A tyrosine in one of the target's loops has binder side chains clustered around it, with a run of strands and a leucine-rich helix nearby. The target is an SsgA family sporulation and cell division regulator from Streptomycetaceae, and its partner here is a 93-residue minibinder. All the structures and binding outcomes that follow are computed, not measured.

Target: MPVPLEVVGSDLTVLVPGFLWYDVGEPYAVHLDIYTGHSEPITWFFARDLLRTGLREPAGHGDVTIRTDSRERPGHVLITLTGEHSTALMRAQASDIEYFLRQTDDLVLPGTEHEHLDLDTVVGQLLGRPAP

Starting binder: MSELEKRLLRKLKRVSRELNKIYPDKKIELDLIKTSYGQSLLVIYVRPRGKTGRMYFVPLSESFIKEMVNIEESDEEFGRKFFNNFKKVYYGQ

A model of the two together, with the target as the first chain:
């Protein structure tokens, strides 16, 4: 899903193409591709549930956070992306995020993600045990 | 977050530091988050030097959380085994 992103700078705001996508094989994750003028986009990963929570209150993990921009730009969210050498601040319409999440919910209902994974096998293998 | 989950998170942070010593050609972070509906997720972030990183989300049951907290290995030994197993699961190695 295309999602226009406003890159918030010190004195300049720049619009860049963003693209949100969801893979049912990774049912807990959402992906954001950001096109910065290079041949390949930069892909960022979110927990789907944290992206949903960020529409109501500040949420995030590691290098990615999302929060509402209710004071400055109602109906928008701020996404903070921390790279190895820089931090980017992006603004998106909350309605675009909500629509995307609704589409992912039609594919995989929240709370049923485990039905798309072989949980006992994956976790057991990570701990060095064969799953039944 | 429960006390058991807090203990696991502290362990995961220690293991992350050990992994970054073992594999200096990449950044590895382990984290624990909880969804709004109560599902604990292990977050595995791997960024090779000079490249973008990738994040993996692994749901954990309470029994697996207890198992990971109670493992009687050093953080280094746990980290080596865990990441070798991770590569088998996600990289096919």

Each variant makes changes to the parent, the best binder so far.

Does binding get better or worse with leucine 41 to glycine and valine 89 to glutamine? In the starting binder, Leu41 rests against that target tyrosine, Tyr28, while Val89 meets Gln125 and Leu126 on the target's helix. Worse, the prediction says, so the parent stays. Gly41 makes no lasting contact, and Gln89 shifts to the target's Val122. Giving up hydrophobic packing at either spot could be the cost.

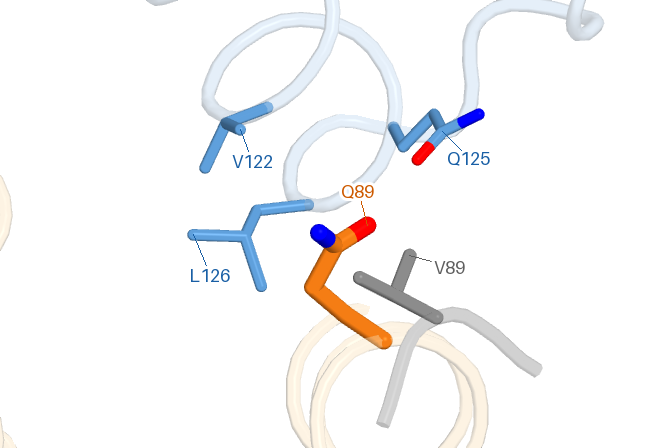
Valine 89 to glutamine near Val122, Gln125 and Leu126, with the old side chain gray, the new one orange and target residues blue. These views use one predicted model apiece and draw its polar contacts as dashes; the text counts only contacts that most of the models share.

Do arginine 54 to phenylalanine and tyrosine 90 to serine make the association less stable? Arg54, on the binder's third strand, forms a salt bridge with the target's Glu26 and lies against its Phe45; Tyr90 grazes target Val122 and Leu126. Yes, predicted stability falls, and the variant is dropped. Phe54 still meets Phe45 but has no charge to offer Glu26, a plausible cause, though Ser90 also falls out of contact.

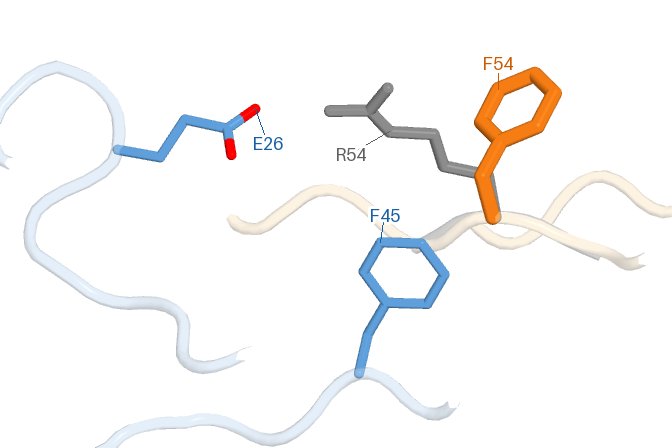
Arginine 54 to phenylalanine, with target Glu26 and Phe45.

Is binding increased, decreased or unchanged by leucine 41 to valine with arginine 47 to lysine? Leu41 sits on the target's Tyr28, and Arg47 reaches from a loop to its Glu84. Predicted binding is decreased, and neither change is kept. Val41 still touches Tyr28, but Lys47 only brushes Glu84, and the binder's Phe57 leaves the target's His61. The shorter side chains may fit less snugly.

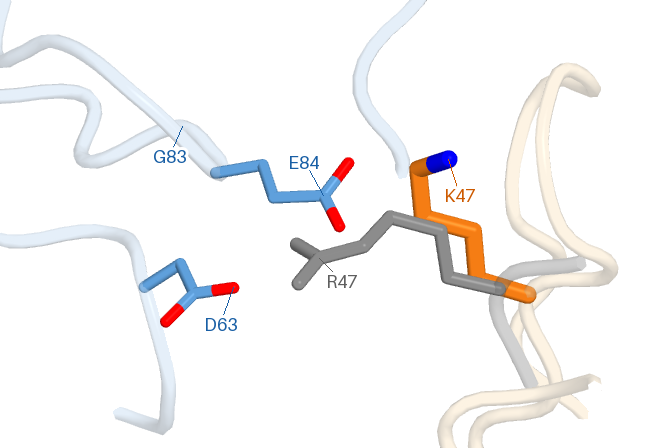
Arginine 47 to lysine, with target Asp63, Gly83 and Glu84.

If we swap glycine 53 to proline and proline 59 to glycine, does the binder hold on any differently? Gly53, in a loop, skims the target's Thr43 and Phe45, while Pro59, in the third strand, nestles against its Tyr28, Leu117 and Leu119. Yes, it is predicted to hold better, and this becomes the parent. Pro53 lies against the target's Trp44, Gly59 makes only glancing contact, and the binder's Phe64 gains target Asp120 and Gly124. Proline may steady the loop, or glycine may let the binder settle closer.

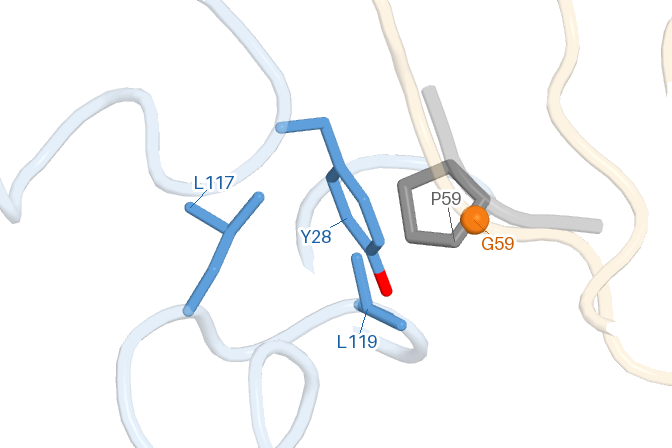
Proline 59 to glycine, with target Tyr28, Leu117 and Leu119.

Is binding better or worse with arginine 47 to lysine and arginine 54 to valine? Arg47 touches the target's Glu84, and Arg54 engages its Glu26 and Phe45. Most likely worse, by the computation, so both arginines remain. Lys47 now forms a salt bridge with Glu84, but Val54 keeps only Phe45, and the binder's Pro53 comes off the target's Trp44. The missing Glu26 pairing is again a suspect.

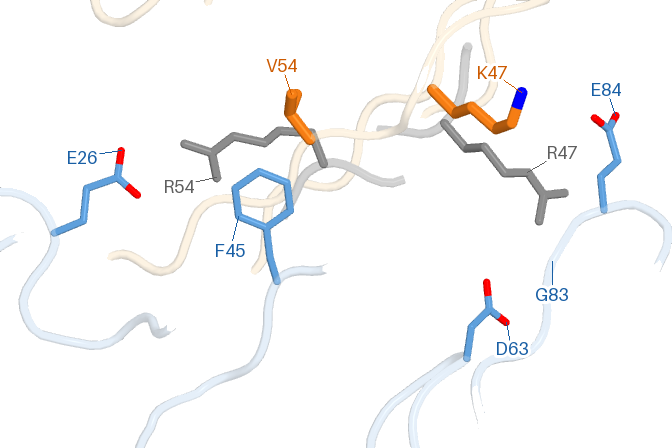
Arginine 54 to valine and arginine 47 to lysine, with target Glu26, Phe45, Asp63, Gly83 and Glu84.

Does phenylalanine 64 to histidine destabilize the association? Phe64, on the binder's second helix, spreads across the target's Asp120, Val123, Gly124, Leu127 and Arg129. No, the modelled association becomes more stable, and the change carries forward. His64 sits against Leu119, Asp120 and Val123 and hydrogen-bonds to Asp120. Histidine probably suits this partly polar surface because it keeps a ring while giving the carboxylate a partner.

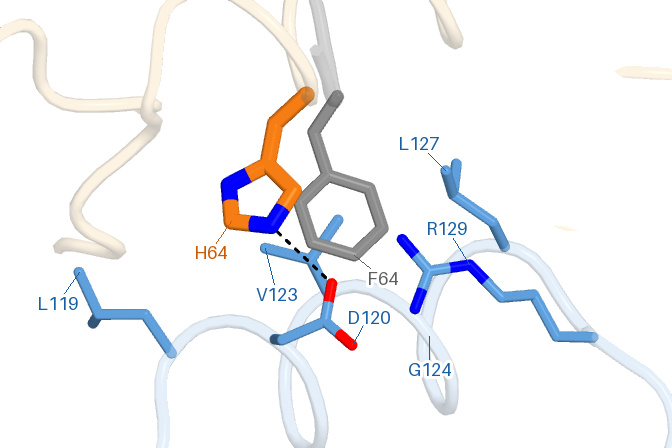
Phenylalanine 64 to histidine, with target Leu119, Asp120, Val123, Gly124, Leu127 and Arg129.

How should we classify histidine 64 to aspartate: binding increased, decreased or unchanged? His64 has that hydrogen bond to the target's Asp120, plus packing on Leu119 and Val123. Computed binding is decreased, so histidine stays. Asp64 keeps Val123 and forms a salt bridge with the target's Arg129, but loses Asp120. The new bridge apparently cannot make up for replacing a hydrogen-bond donor with a like charge.

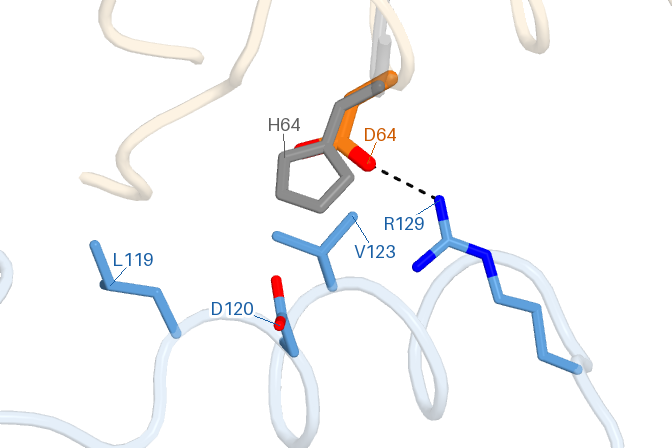
Histidine 64 to aspartate, with target Leu119, Asp120, Val123 and Arg129.

Does the binder hold on differently with tyrosine 45 to arginine and serine 61 to arginine? Tyr45, on the second strand, hydrogen-bonds to the target's Asp63, while Ser61, in a loop, has no regular partner. Yes, the predicted hold improves, giving a new parent. Arg45 forms a salt bridge with Asp63, and Arg61 forms one with the target's Asp120 while leaning on Leu119. Positive charge seems to suit these acidic spots, though either arginine could be responsible.

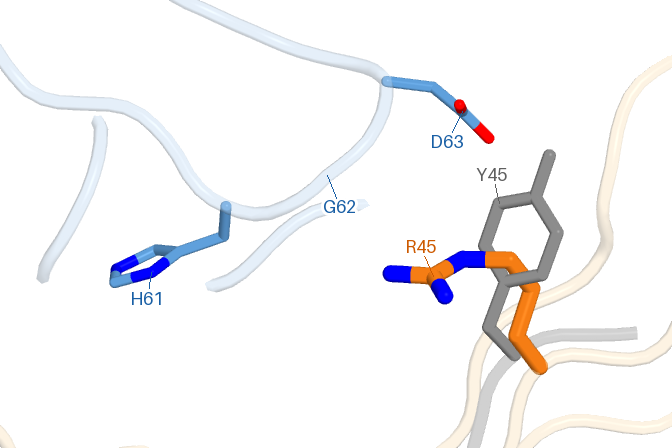
Tyrosine 45 to arginine, with target His61, Gly62 and Asp63.

Does binding to the target get worse or better with serine 36 to asparagine? The loop residue Ser36 hydrogen-bonds to the target's Asp49 through both backbone and side chain. Most likely neither, according to the prediction, and the parent stands. Asn36 keeps both bonds and adds one to the target's Thr53, while the binder's Tyr37 loses its bond to target Glu113. Gain and loss may cancel.

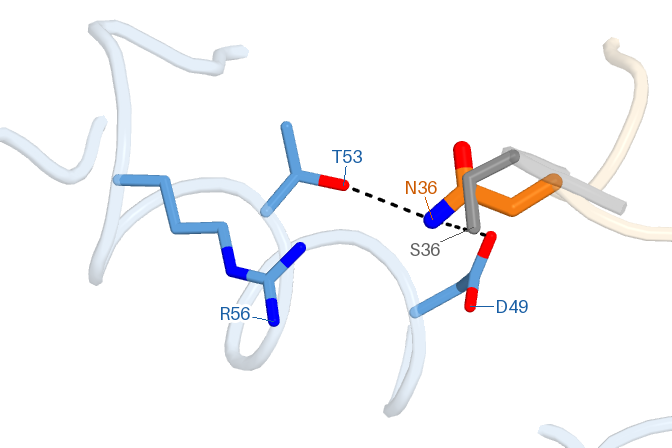
Serine 36 to asparagine, with target Asp49, Thr53 and Arg56.

Does leucine 41 to isoleucine make the complex less stable? Leu41 still rests on the target's Tyr28. No, predicted stability is about the same, and leucine is retained. Ile41 makes the same contact, so an equally large hydrophobic side chain seems to serve as well.

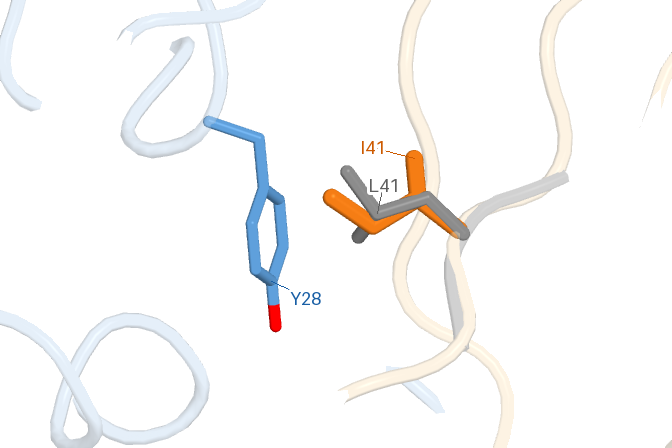
Leucine 41 to isoleucine, with target Tyr28.

Do arginine 54 to leucine and glycine 59 to valine increase binding, decrease it or leave it unchanged? Arg54 engages the target's Glu26 and Phe45, and Gly59 lies lightly by its Tyr28, Leu119 and Val123. Predicted binding is sharply decreased, and the variant is discarded. No reliable bound arrangement emerges, so there are no contacts to interpret. Leucine cannot form the salt bridge and valine may crowd the interface, but both explanations are guesses.

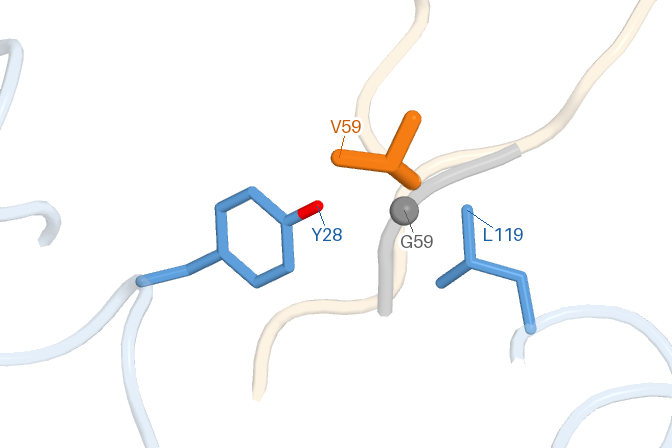
Glycine 59 to valine, with target Tyr28 and Leu119.

If we combine serine 36 to asparagine with phenylalanine 57 to glutamate, does the hold change? Ser36 bonds to the target's Asp49, and Phe57, in the third strand, sits among its Ala29, Phe46 and Ala47. Yes, the binder is predicted to lose much of its hold, so the parent stays. Asn36 bonds to Asp49 and Thr53 but lacks the backbone bond, Glu57 keeps only Ala47, and the binder's Arg54 parts from target Glu26. Since Asn36 alone made little difference, the likely culprit is a charge replacing a ring on a hydrophobic patch.

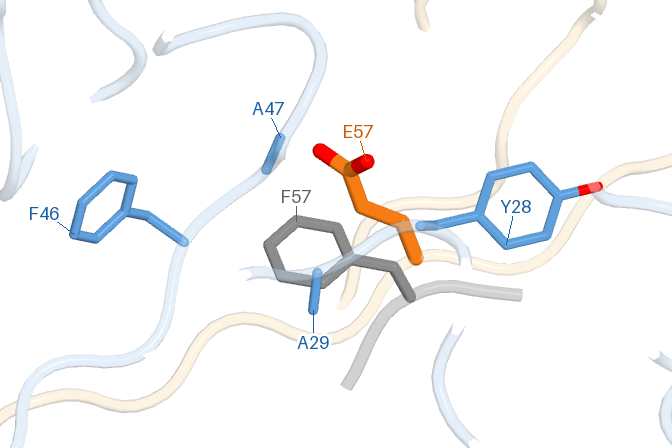
Phenylalanine 57 to glutamate, with target Tyr28, Ala29, Phe46 and Ala47.

Does binding improve or worsen with tyrosine 56 to serine and tyrosine 90 to tryptophan? Tyr56 only skims the target's Glu26, as Tyr90 does its Val122 and Leu126. It is expected to worsen, and both tyrosines remain. Trp90 settles onto Val122 and Leu126, Ser56 has no steady partner, and the binder's Val58 leaves Leu126. The contacts do not clearly explain the decline; Tyr56 may help support the binder's own fold.

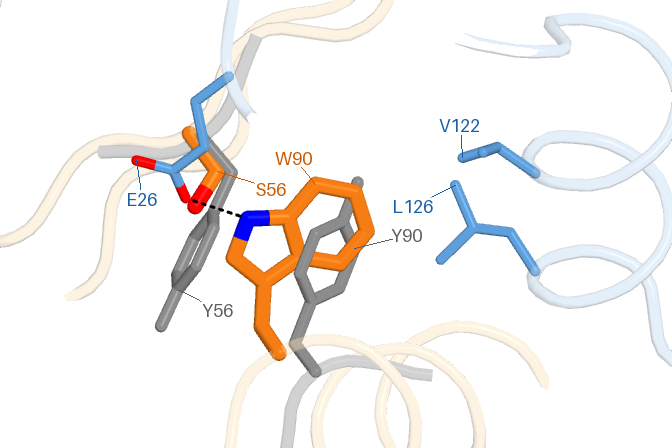
Tyrosine 90 to tryptophan and tyrosine 56 to serine, with target Glu26, Val122 and Leu126.

Do arginine 45 to glutamine and histidine 64 to asparagine loosen the association? Arg45 pairs with the target's Asp63, and His64 bonds to its Asp120 beside Leu119 and Val123. No, computed stability is about the same, so the parent is unchanged. Gln45 hydrogen-bonds to Asp63, and Asn64 keeps the Asp120 bond and Val123 contact, although the binder's Arg61 loses its salt bridge. Neutral donors may be enough for these aspartates.

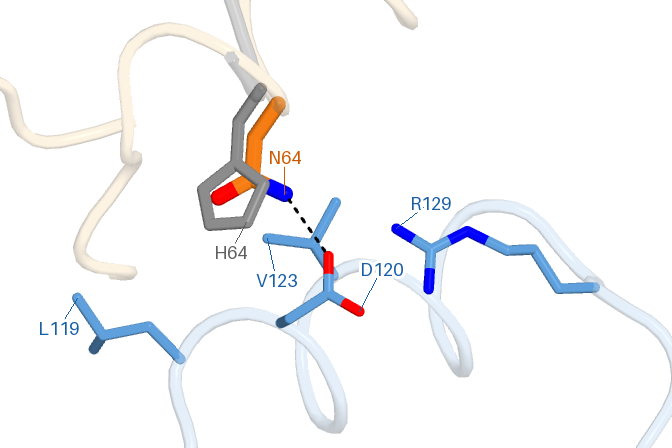
Histidine 64 to asparagine, with target Leu119, Asp120, Val123 and Arg129.

Is binding increased, decreased or unchanged by glutamine 39 to methionine with methionine 55 to glutamine? Gln39, on the second strand, touches the target's Tyr28, and Met55, on the third, lies against its Phe45 and Phe46. Increased, in the prediction, and this variant becomes the parent. Met39 just brushes Tyr28 and Leu119, while Gln55 stays on Phe45 and hydrogen-bonds to its backbone. That bond may explain the gain, which comes despite the binder's Arg45 losing its salt bridge, but neither change is tested alone.

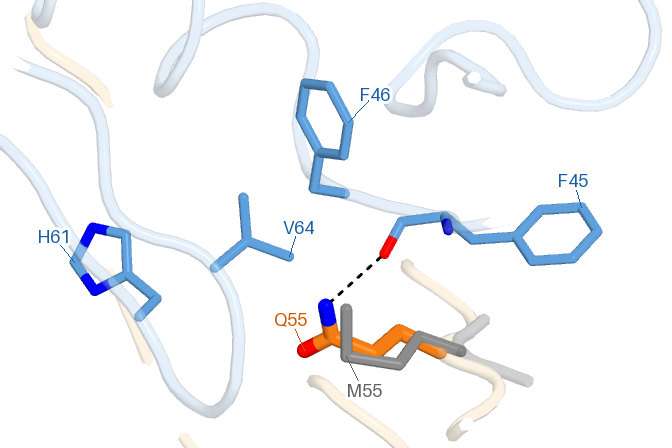
Methionine 55 to glutamine, with target Phe45, Phe46, His61 and Val64.

With arginine 45 to methionine and methionine 68 to arginine, does the binder hold on any differently? Arg45 now rests on the target's Gly62, and Met68, on the second helix, covers its Leu127. Yes, the modelled hold is far weaker, and the variant is set aside. Met45 hardly reaches target His61 and Gly62. Arg68 moves to target Val123, Gly124 and Pro130 and bonds to the backbone of Gly128, while the binder's Glu67 leaves Leu127 and Arg129. Disturbed packing around Leu127 is a plausible cause, though Met45 may contribute.

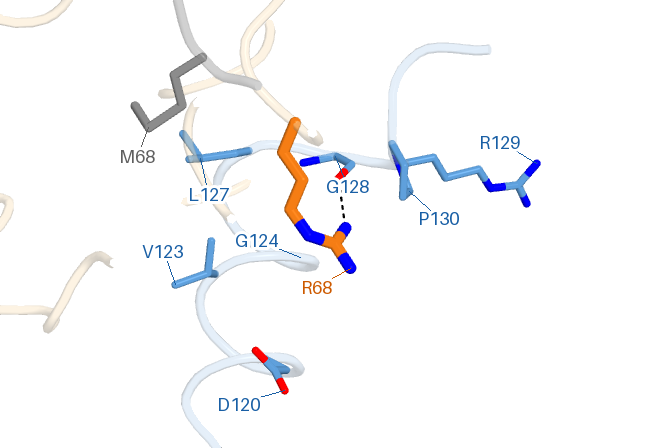
Methionine 68 to arginine, with the old binder overlaid on the new pose, near target Asp120, Val123, Leu127, Gly128 and Pro130.

The best design overall carries Met39, Arg45, Pro53, Gln55, Gly59, Arg61 and His64. It is predicted to bind far better than the starting binder, with a confidently modelled interface.

Final binder: MSELEKRLLRKLKRVSRELNKIYPDKKIELDLIKTSYGMSLLVIRVRPRGKTPRQYFVGLRESHIKEMVNIEESDEEFGRKFFNNFKKVYYGQ

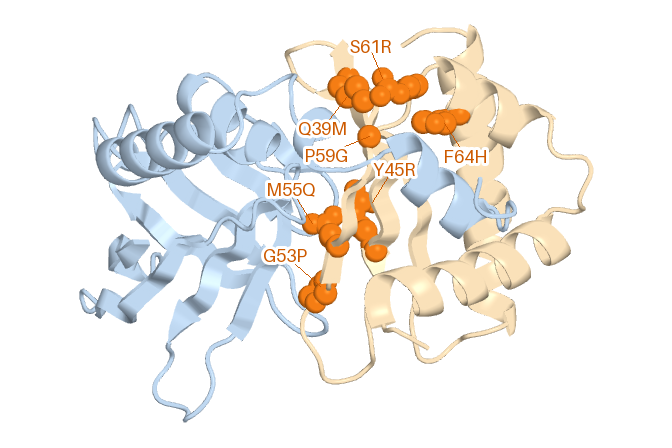
The whole final complex, with the target pale blue, the binder pale orange and side chains that differ from the start as orange spheres.

The predictions favor a binder that covers this target's hydrophobic patches and offers donors to the acids around them. Packing comes from Phe57 on the target's Ala29, Phe46 and Ala47, leucine or isoleucine at 41 on its Tyr28, and Met68, Phe78, Phe82 and Val89 along its Leu126 and Leu127. On the polar side, the predictions favor Arg54 facing target Glu26, serine or asparagine at 36 facing Asp49, and a donor such as histidine at 64 facing Asp120.

From changes made in pairs, they also lean toward Pro53 with Gly59, arginines at 45 and 61, and Met39 with a Gln55 that reaches the target's backbone. They argue against an acid at binder position 57 or 64 and, less directly, against shrinking 41, removing the charge at 54, or placing valine at 59 or arginine at 68.